# Fitting an antibody to a hemolysin-type calcium-binding region

The target is a bacterial hemolysin-type calcium-binding region. Its binding site combines loops with helical and strand residues.

Target sequence: MQHVLTNVDAEYFGSANGTEFQLDNVSYFTNQHAGLHGGAGIDTLKLTGAGQTLDVSKLLNVGGHDKITSIEVIDITGVGNNTLKLSMRDVLELGHENVFRNDGHTQLMVNGNAGDRVELSGMSGLAIGKGQWTNQGLISLNGQAYMVYENAALHVELLVQSSISTQLV

The binder is an antibody Fv, with heavy (HC) and light (LC) chains, each numbered sequentially.

Starting design: VH: QVQLVESGGGVVQPGRSLRLSCAASGFTLSNSNMHWVRQAPGKGLEWVAVIYKKDGKTYSVDSVKGRFTISRDNSKNTLFLQMNSLRAEDTAVYYCAKMPSGTGSPSDGHVWGQGTTVTVSS VL: QSVLTQPPSVSAAPGQKVTISCSGSSSDGGDYYVSWYQQLPGTAPKLLIYDNNKRASGIPDRFSGSKSGTSTTLGITGLQTGDEADYYCGTEDLANRRWVFGGGTKLTVL

The predicted pose of the binder on its target:
Amino acid sequence: MQHVLTNVDAEYFGSANGTEFQLDNVSYFTNQHAGLHGGAGIDTLKLTGAGQTLDVSKLLNVGGHDKITSIEVIDITGVGNNTLKLSMRDVLELGHENVFRNDGHTQLMVNGNAGDRVELSGMSGLAIGKGQWTNQGLISLNGQAYMVYENAALHVELLVQSSISTQLV
Amino acid sequence: QVQLVESGGGVVQPGRSLRLSCAASGFTLSNSNMHWVRQAPGKGLEWVAVIYKKDGKTYSVDSVKGRFTISRDNSKNTLFLQMNSLRAEDTAVYYCAKMPSGTGSPSDGHVWGQGTTVTVSS
Amino acid sequence: QSVLTQPPSVSAAPGQKVTISCSGSSSDGGDYYVSWYQQLPGTAPKLLIYDNNKRASGIPDRFSGSKSGTSTTLGITGLQTGDEADYYCGTEDLANRRWVFGGGTKLTVL
């Protein structure tokens, strides 16, 4: 199921069989009632526009409301170079356990092209060493290579397609 | 206006069961991690249980594991605490709470109910 | 198991400043983001501070929070008699997916 979003102040809801929300401009999320809710299945937020920056921390807990829920894949393969900003806290809030690997971790997947970037931050605050990501190397999922970033103590991992340049910040 | 209202407290004998309810209004309960917190007479706050918004998984303090079950009914926007095999040390005011979540907790979105009193006494 | 330690009581006169400390047992996930709650006599707790130093809506700026290492501090300036209450720190223990409160601090305004 695909939803091609227009920049309208409205919420969009997915079907039970997995939904792809196609978004050409992240300014959609500045609308007061913006919200993308995947529901059951593996659901994707796809950036189709050029040169977009998506900061997930600005989409969660906005006035007691999450502007994205039940999204398991963030796809930044759109036109031009796109940037995704994620924290460990974002992955813990948005991700789901055992979606892609049966290892007991909360998981989120990022797909992208060469030139796309992920800025990946750890847990904010002063507790350094327990809130950091570790790079666990590459795995193959469905014929695609993913770099695994993990925090074992918090049972969380991010699967980043190997074409993406990831900066640990 | 965000509001939480607890009900179902009372006086019960040890070994009996009691079910607390917490009606939420002004927000969708399934969009928040929801908690039960208790306070014994003259004592501090003790966290009891949580139900997570995204996957409905539950966690509880060790002293109530196997006896208390947190649950929710999203169609009624209501949180529950099923308390079985009650003991005297479970005597407390029980609060339903929407506490700050992990990321950028909303300053406006938190609320505690007024509490409901559970007394376990023979 | 994570433990948050608070002094059992503090006191000061109207107009003065007090601080209330909240110390964690380690650098584990249980002390990354600390919240502070005020409980006036006979009432439910009320959020003052979240994410270590962010004020909840409607909370006057004479309430402040800070964090250094595993220690977090609630500051109250310009004390008023209406500030006499119990104060709790709390944090999410993300590793064990539970919430933890400190033992509480009774503030007396003399």

The structures and binding effects here may be plausible, but all are computed rather than measured.

Initially, HC Lys53 and Lys57 form salt bridges with target Asp66 and Glu97, respectively, while HC Lys54 hydrogen-bonds to the target backbone at Leu92 and Gly95. LC Tyr32 and Leu94 rest against target Met123. Each round modifies the template, meaning the best design so far.

## Heavy-chain loops and CDR-L1

Q: In round 1, do HC p.Tyr52Arg and LC p.Gly30Phe reduce affinity for the target?

A: No, they are predicted to raise it. Neither original residue has a steady contact. HC Arg52 now forms a salt bridge with target Glu97, and LC Phe30 grazes target Gly125 and Leu126. LC Asp31 also pairs with target Arg89, although HC Asp55 comes near the similarly charged Glu97. Charge pairing may help, but neither substitution is tested alone. Both enter the template.

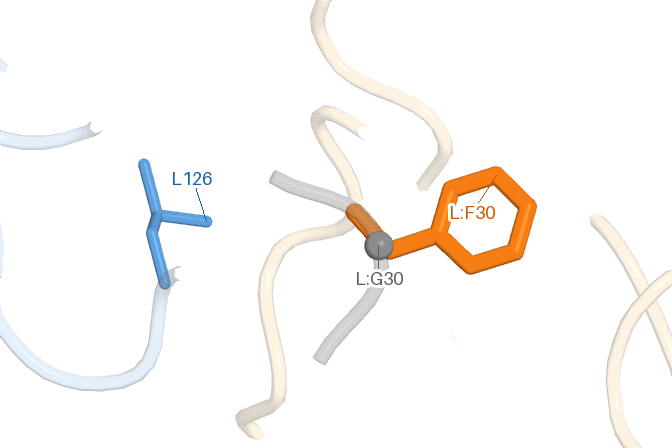
LC p.Gly30Phe beside target Leu126, with the old residue gray, the new orange and the target's residues blue. Only one of the repeated predictions is pictured each time, with dashes for its possible hydrogen bonds; some don't hold up in repeat predictions, and the text doesn't count them.

Q: How do round 2's HC p.Met99Leu, HC p.Pro106Glu and LC p.Asp31Tyr change binding?

A: They boost predicted binding. The substituted residues explain little: HC position 99 makes no steady contact either way, HC Glu106 gains only a brush with target Asn61, and LC position 31 loses its salt bridge. However, the binder shifts, adding hydrogen bonds from HC Thr103 to target Glu93 and from LC Lys67 to the target Gly125 backbone. All three substitutions carry forward.

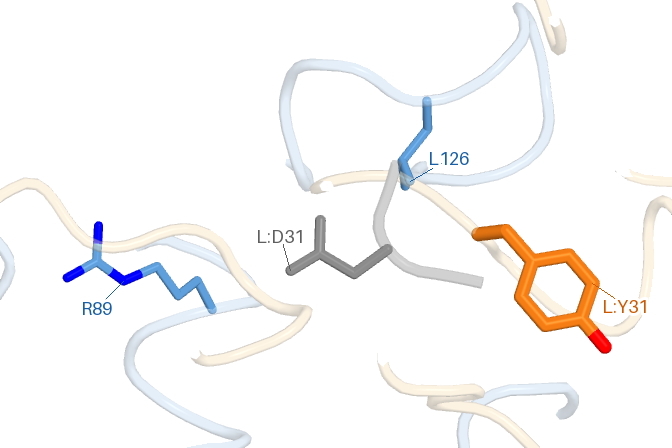
LC p.Asp31Tyr with target Arg89 and Leu126.

Q: How do HC p.Asn31Ser and p.Asp55Thr change affinity in round 3?

A: They are expected to lower it. HC position 31 loses a faint contact with target His65. HC Thr55 still lies against target His96 and removes the like-charge pairing with Glu97, but the binder moves. HC Lys53 loses target Asp66, and HC Lys54 trades its backbone partners for target Gly39, Gly41 and Asp43. That rearrangement may outweigh any relief from repulsion. The template stays.

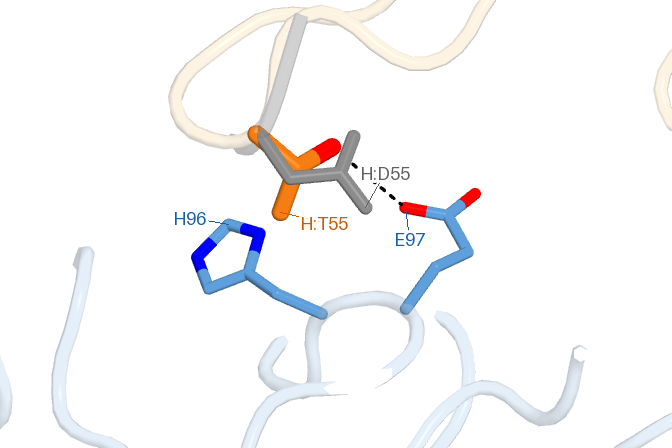
HC p.Asp55Thr near target His96 and Glu97, with the old binder overlaid on the new pose.

## The Leu154 patch and the Arg89–Glu93 helix

Q: By your best estimate, do round 4's LC p.Phe30Pro and p.Leu94Asp strengthen, weaken or preserve binding?

A: They weaken it greatly, by this prediction. In the template, LC Phe30 now nestles against target Leu126, Lys130, Ala153 and Leu154, and LC Leu94 also meets Leu154. The variant cannot be placed reliably, so its contacts are unknown. Removing an aromatic ring and introducing a charge plausibly suits this mostly nonpolar patch poorly. Neither substitution is kept.

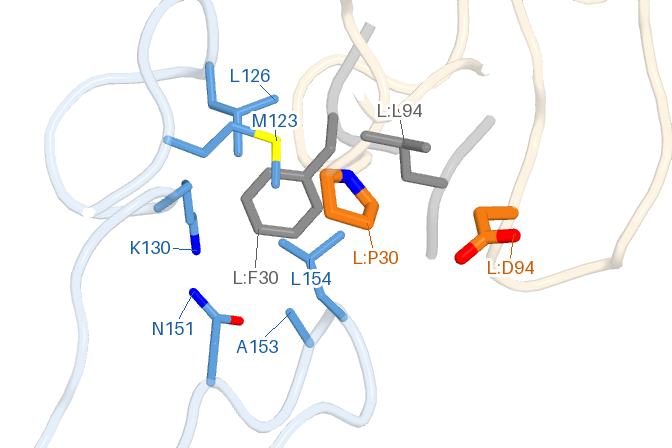
LC p.Phe30Pro and p.Leu94Asp with target Met123, Leu126, Lys130, Ala153 and Leu154.

Q: Would round 5's variant, with HC p.Lys54Arg and LC p.Phe30Gln, bind less well than the template?

A: Yes, far less well, as modelled. HC Arg54 keeps the backbone bond to target Leu92 but exchanges Gly95 for Glu93. The polar LC Gln30 retains none of phenylalanine's packing. Either change could be responsible, and both are dropped.

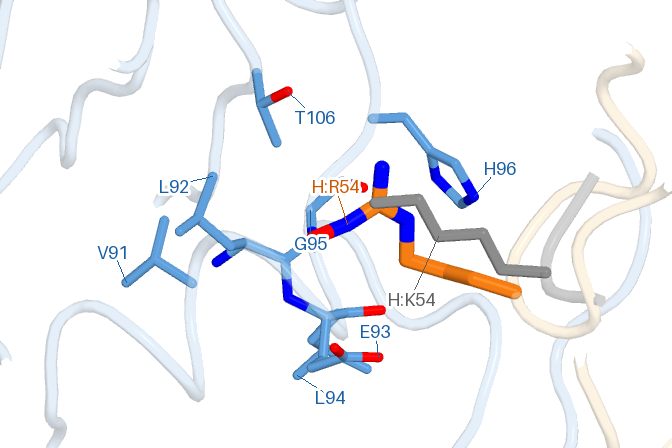
HC p.Lys54Arg beside target Leu92, Glu93, Gly95 and His96.

Q: In round 6, do HC p.Thr103Ile, HC p.Ser107Glu and LC p.Phe30Asp reduce affinity?

A: Yes, predicted affinity falls. HC Ile103 contacts target Leu60, Arg89 and Glu93 and bonds through its backbone to Asn61, but, lacking a hydroxyl, loses threonine's hydrogen bond to Glu93. HC Glu107 loses serine's bonds to target Asn61 and Gly64, while LC Asp30 only skims target Leu126 and Lys130. The template stands.

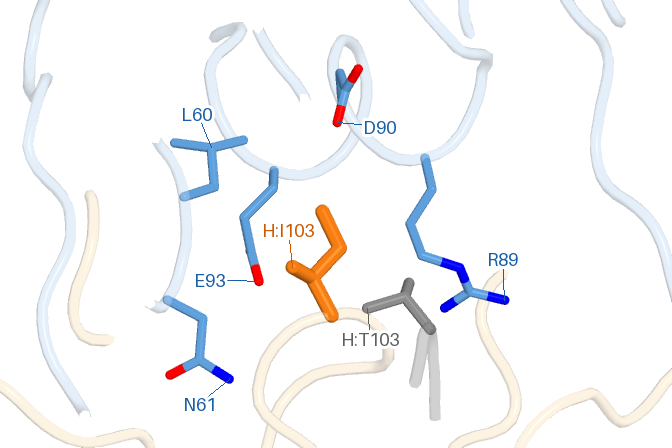
HC p.Thr103Ile among target Leu60, Asn61, Arg89 and Glu93, with the old binder overlaid on the new pose.

Q: Briefly, how do round 7's HC p.Arg52Gly, p.Asp55Met and p.Thr103Pro change binding?

A: They sharply erode predicted binding. No dependable bound arrangement emerges, leaving only chemistry to reason from. Glycine cannot reproduce HC Arg52's salt bridge with target Glu97, and proline lacks HC Thr103's hydroxyl for bonding to target Glu93. Whether HC Met55 still meets target His96 is unknown. All three are discarded.

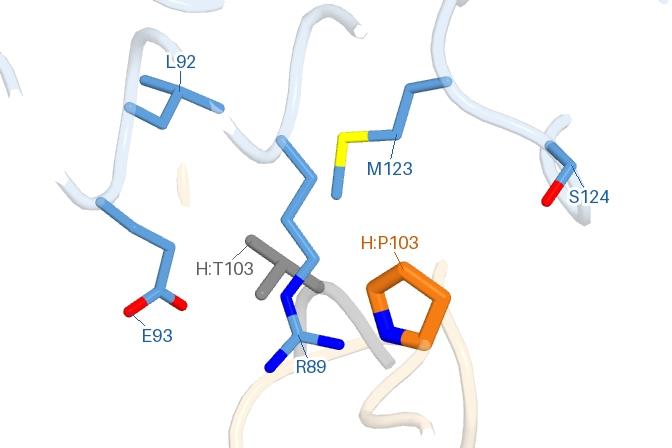
HC p.Thr103Pro with target Arg89, Leu92, Glu93 and Met123.

Q: How do HC p.Asp55Ser, HC p.Gly104Tyr and LC p.Tyr33Trp change affinity in round 8?

A: They are predicted to lower it substantially. Where HC Gly104 offers a backbone bond to target Arg89, tyrosine lies against Leu60, Asn61 and Arg89 and bonds to Asp90. LC Trp33 trades a bond to the target Ser124 backbone for contact with Met123, and HC Ser55 hardly reaches target His96. The binder shifts, perhaps to accommodate the bulk, and HC Lys54 loses its backbone bonds. The template is unchanged.

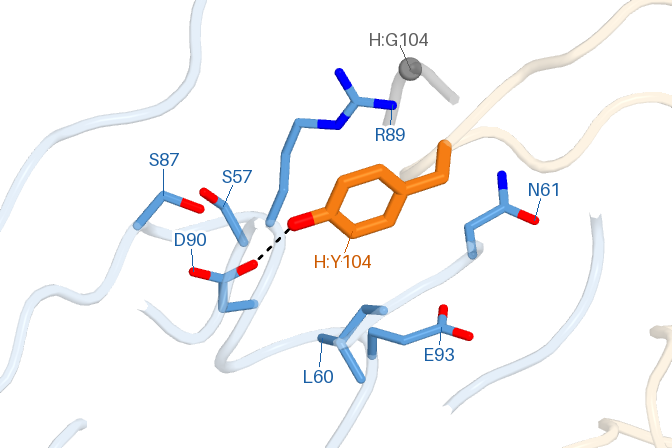
HC p.Gly104Tyr among target Leu60, Asn61, Arg89 and Asp90.

## Around the Gly64, Glu97 and Leu126 loops

Q: Would you estimate that round 9's HC p.Asn31Ser and p.Pro100Leu strengthen, weaken or preserve binding?

A: They strengthen it, by the computed estimate. HC position 31 moves its light touch from target His65 to Gly64, and HC position 100 has no steady contact before or after. HC Lys53 gains a hydrogen bond to target Asn61, but HC Ser101 and Thr103 lose theirs to target Glu93. The contacts do not clearly explain the gain. Both substitutions join the template.

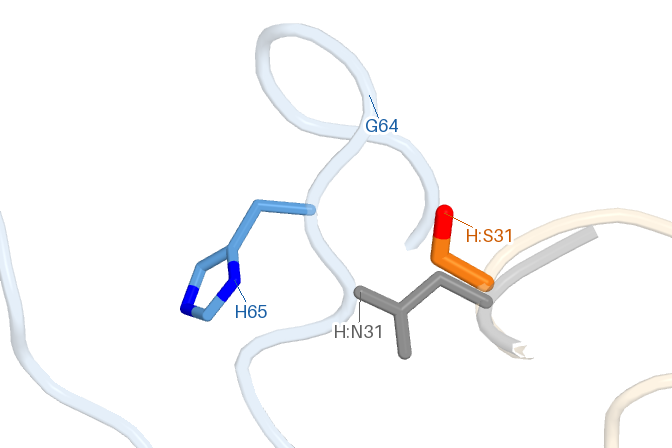
HC p.Asn31Ser beside target Gly64 and His65.

Q: Would round 10's variant, with HC p.Thr103Pro and LC p.Phe30Trp, bind less well than the template?

A: Yes, it is expected to bind much less well. HC Pro103 loses threonine's remaining slight contact with target Arg89. LC Phe30 rests on target Leu154 in this template, whereas tryptophan merely grazes Lys130, suggesting that an aromatic ring alone is insufficient. Neither is retained.

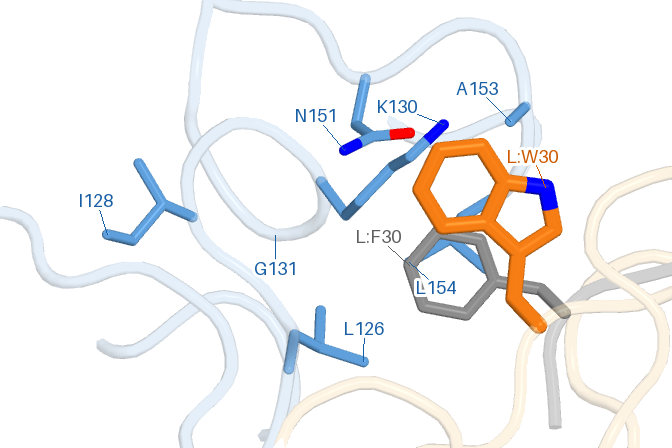
LC p.Phe30Trp with target Leu126, Lys130 and Leu154.

Q: In round 11, do HC p.Lys57Arg and LC p.Tyr32Met reduce affinity?

A: Yes, modelled affinity drops steeply. HC Arg57 preserves the salt bridge to target Glu97, but HC Arg52 loses its own. LC Met32 keeps target Met123 while exchanging tyrosine's contacts with Arg89 and Leu126 for Ser124 and Gly125. Both the disturbed charge network and the missing ring may matter. The template stays.

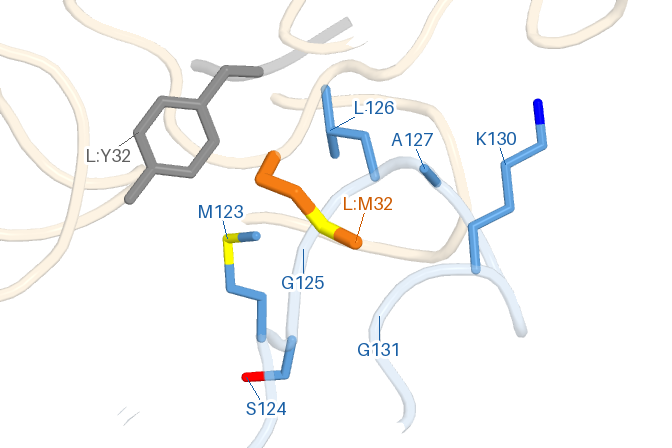
LC p.Tyr32Met beside target Met123, Ser124, Gly125 and Leu126.

Q: In short, how do round 12's LC p.Phe30Asp and p.Tyr31Asp change binding?

A: They severely erode predicted binding. The binder shifts, and LC position 30 gives up target Leu154 for a faint contact with Ser124. LC Asp31 forms backbone-to-backbone bonds with target Gly125 and Leu126, where tyrosine only brushes the loop. These apparently fail to compensate, and the pair is dropped.

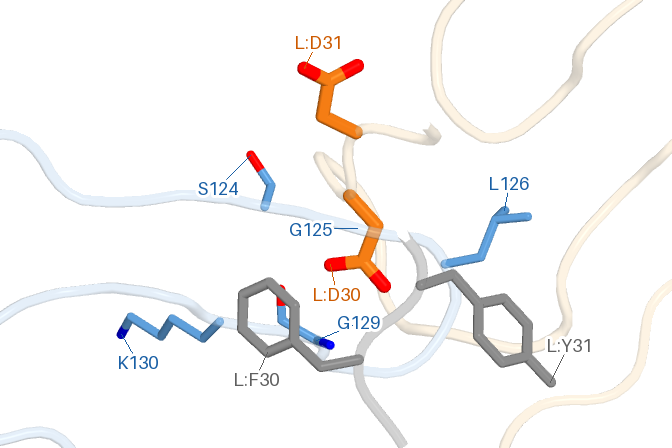
LC p.Tyr31Asp and p.Phe30Asp near target Ser124, Gly125 and Leu126, with the old binder overlaid on the new pose.

Q: How do HC p.Glu106Tyr, LC p.Phe30Asp and LC p.Tyr31Asp change affinity in round 13?

A: They are expected to lower it greatly. HC Tyr106 just reaches target Gly63, where glutamate has no steady partner. LC Asp31 settles against target Leu126 and Ala127, bonding to the latter's backbone, but LC Asp30 again loses target Leu154. That missing nonpolar contact is a plausible cost. None carries forward.

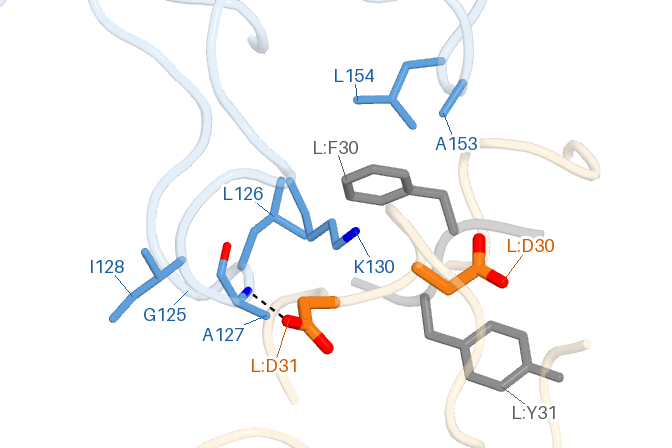
LC p.Phe30Asp and p.Tyr31Asp with target Leu126, Ala127 and Leu154.

Q: What is your best estimate for round 14: do HC p.Arg52Leu and LC p.Phe30Met strengthen, weaken or preserve binding?

A: They weaken it, by this prediction. Neither new side chain holds a steady contact, so HC position 52 loses target Glu97 and LC position 30 loses target Leu154. LC Arg97 also switches from target Glu97 to Glu93, approaching the like-charged Arg89. The template stands.

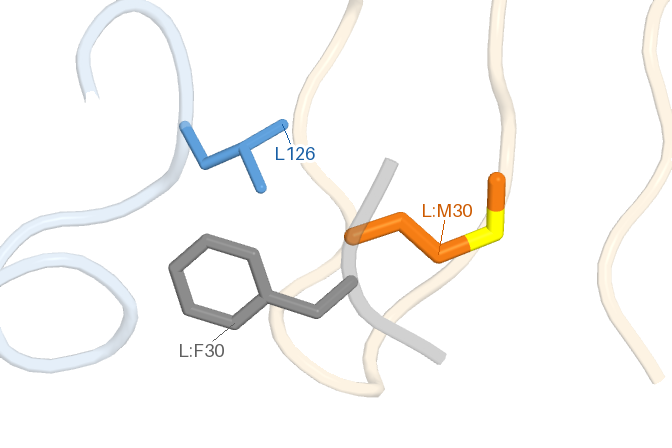
LC p.Phe30Met near target Leu126, with the old binder overlaid on the new pose.

## The whole interface

The best design comes from round 9 and is predicted to bind far better than the start, with moderate confidence in its modelled interface. It carries HC p.Asn31Ser, p.Tyr52Arg, p.Met99Leu, p.Pro100Leu and p.Pro106Glu, plus LC p.Gly30Phe and p.Asp31Tyr.

Final design: VH: QVQLVESGGGVVQPGRSLRLSCAASGFTLSSSNMHWVRQAPGKGLEWVAVIRKKDGKTYSVDSVKGRFTISRDNSKNTLFLQMNSLRAEDTAVYYCAKLLSGTGSESDGHVWGQGTTVTVSS VL: QSVLTQPPSVSAAPGQKVTISCSGSSSDGFYYYVSWYQQLPGTAPKLLIYDNNKRASGIPDRFSGSKSGTSTTLGITGLQTGDEADYYCGTEDLANRRWVFGGGTKLTVL

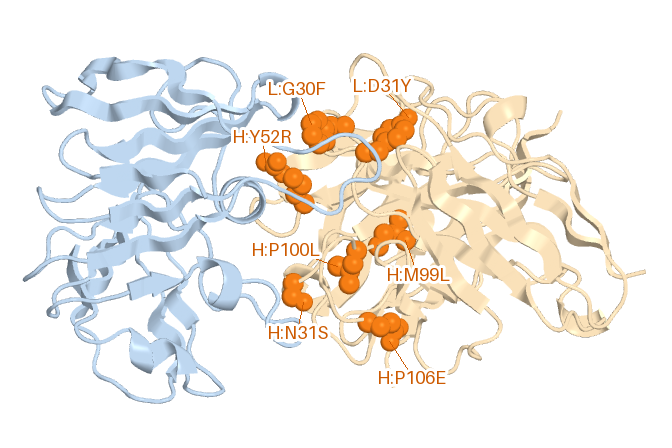
The final complex, with the target pale blue, the binder pale orange and side chains that differ from the start as orange spheres.

Because substitutions always come in groups here, preferences at single positions are inferences. The predictions favor positive side chains facing the target's acidic residues: HC Arg52, HC Lys57 and LC Arg97 around target Glu97, and HC Lys53 at target Asp66. They also favor keeping HC Lys54 bonded to the target backbone at Leu92 and Gly95.

On the nonpolar side, they favor aromatic and aliphatic packing: LC Phe30 on target Leu154, LC Tyr32 across target Arg89, Met123 and Leu126, LC Tyr33 on target Gly125, and LC Leu94 on target Met123.

The predictions argue against replacing LC Phe30, since every variant with proline, glutamine, aspartate, tryptophan or methionine there fares worse. They also discourage removing HC Arg52's charge, putting proline or isoleucine at HC position 103, and adding bulk at HC Gly104.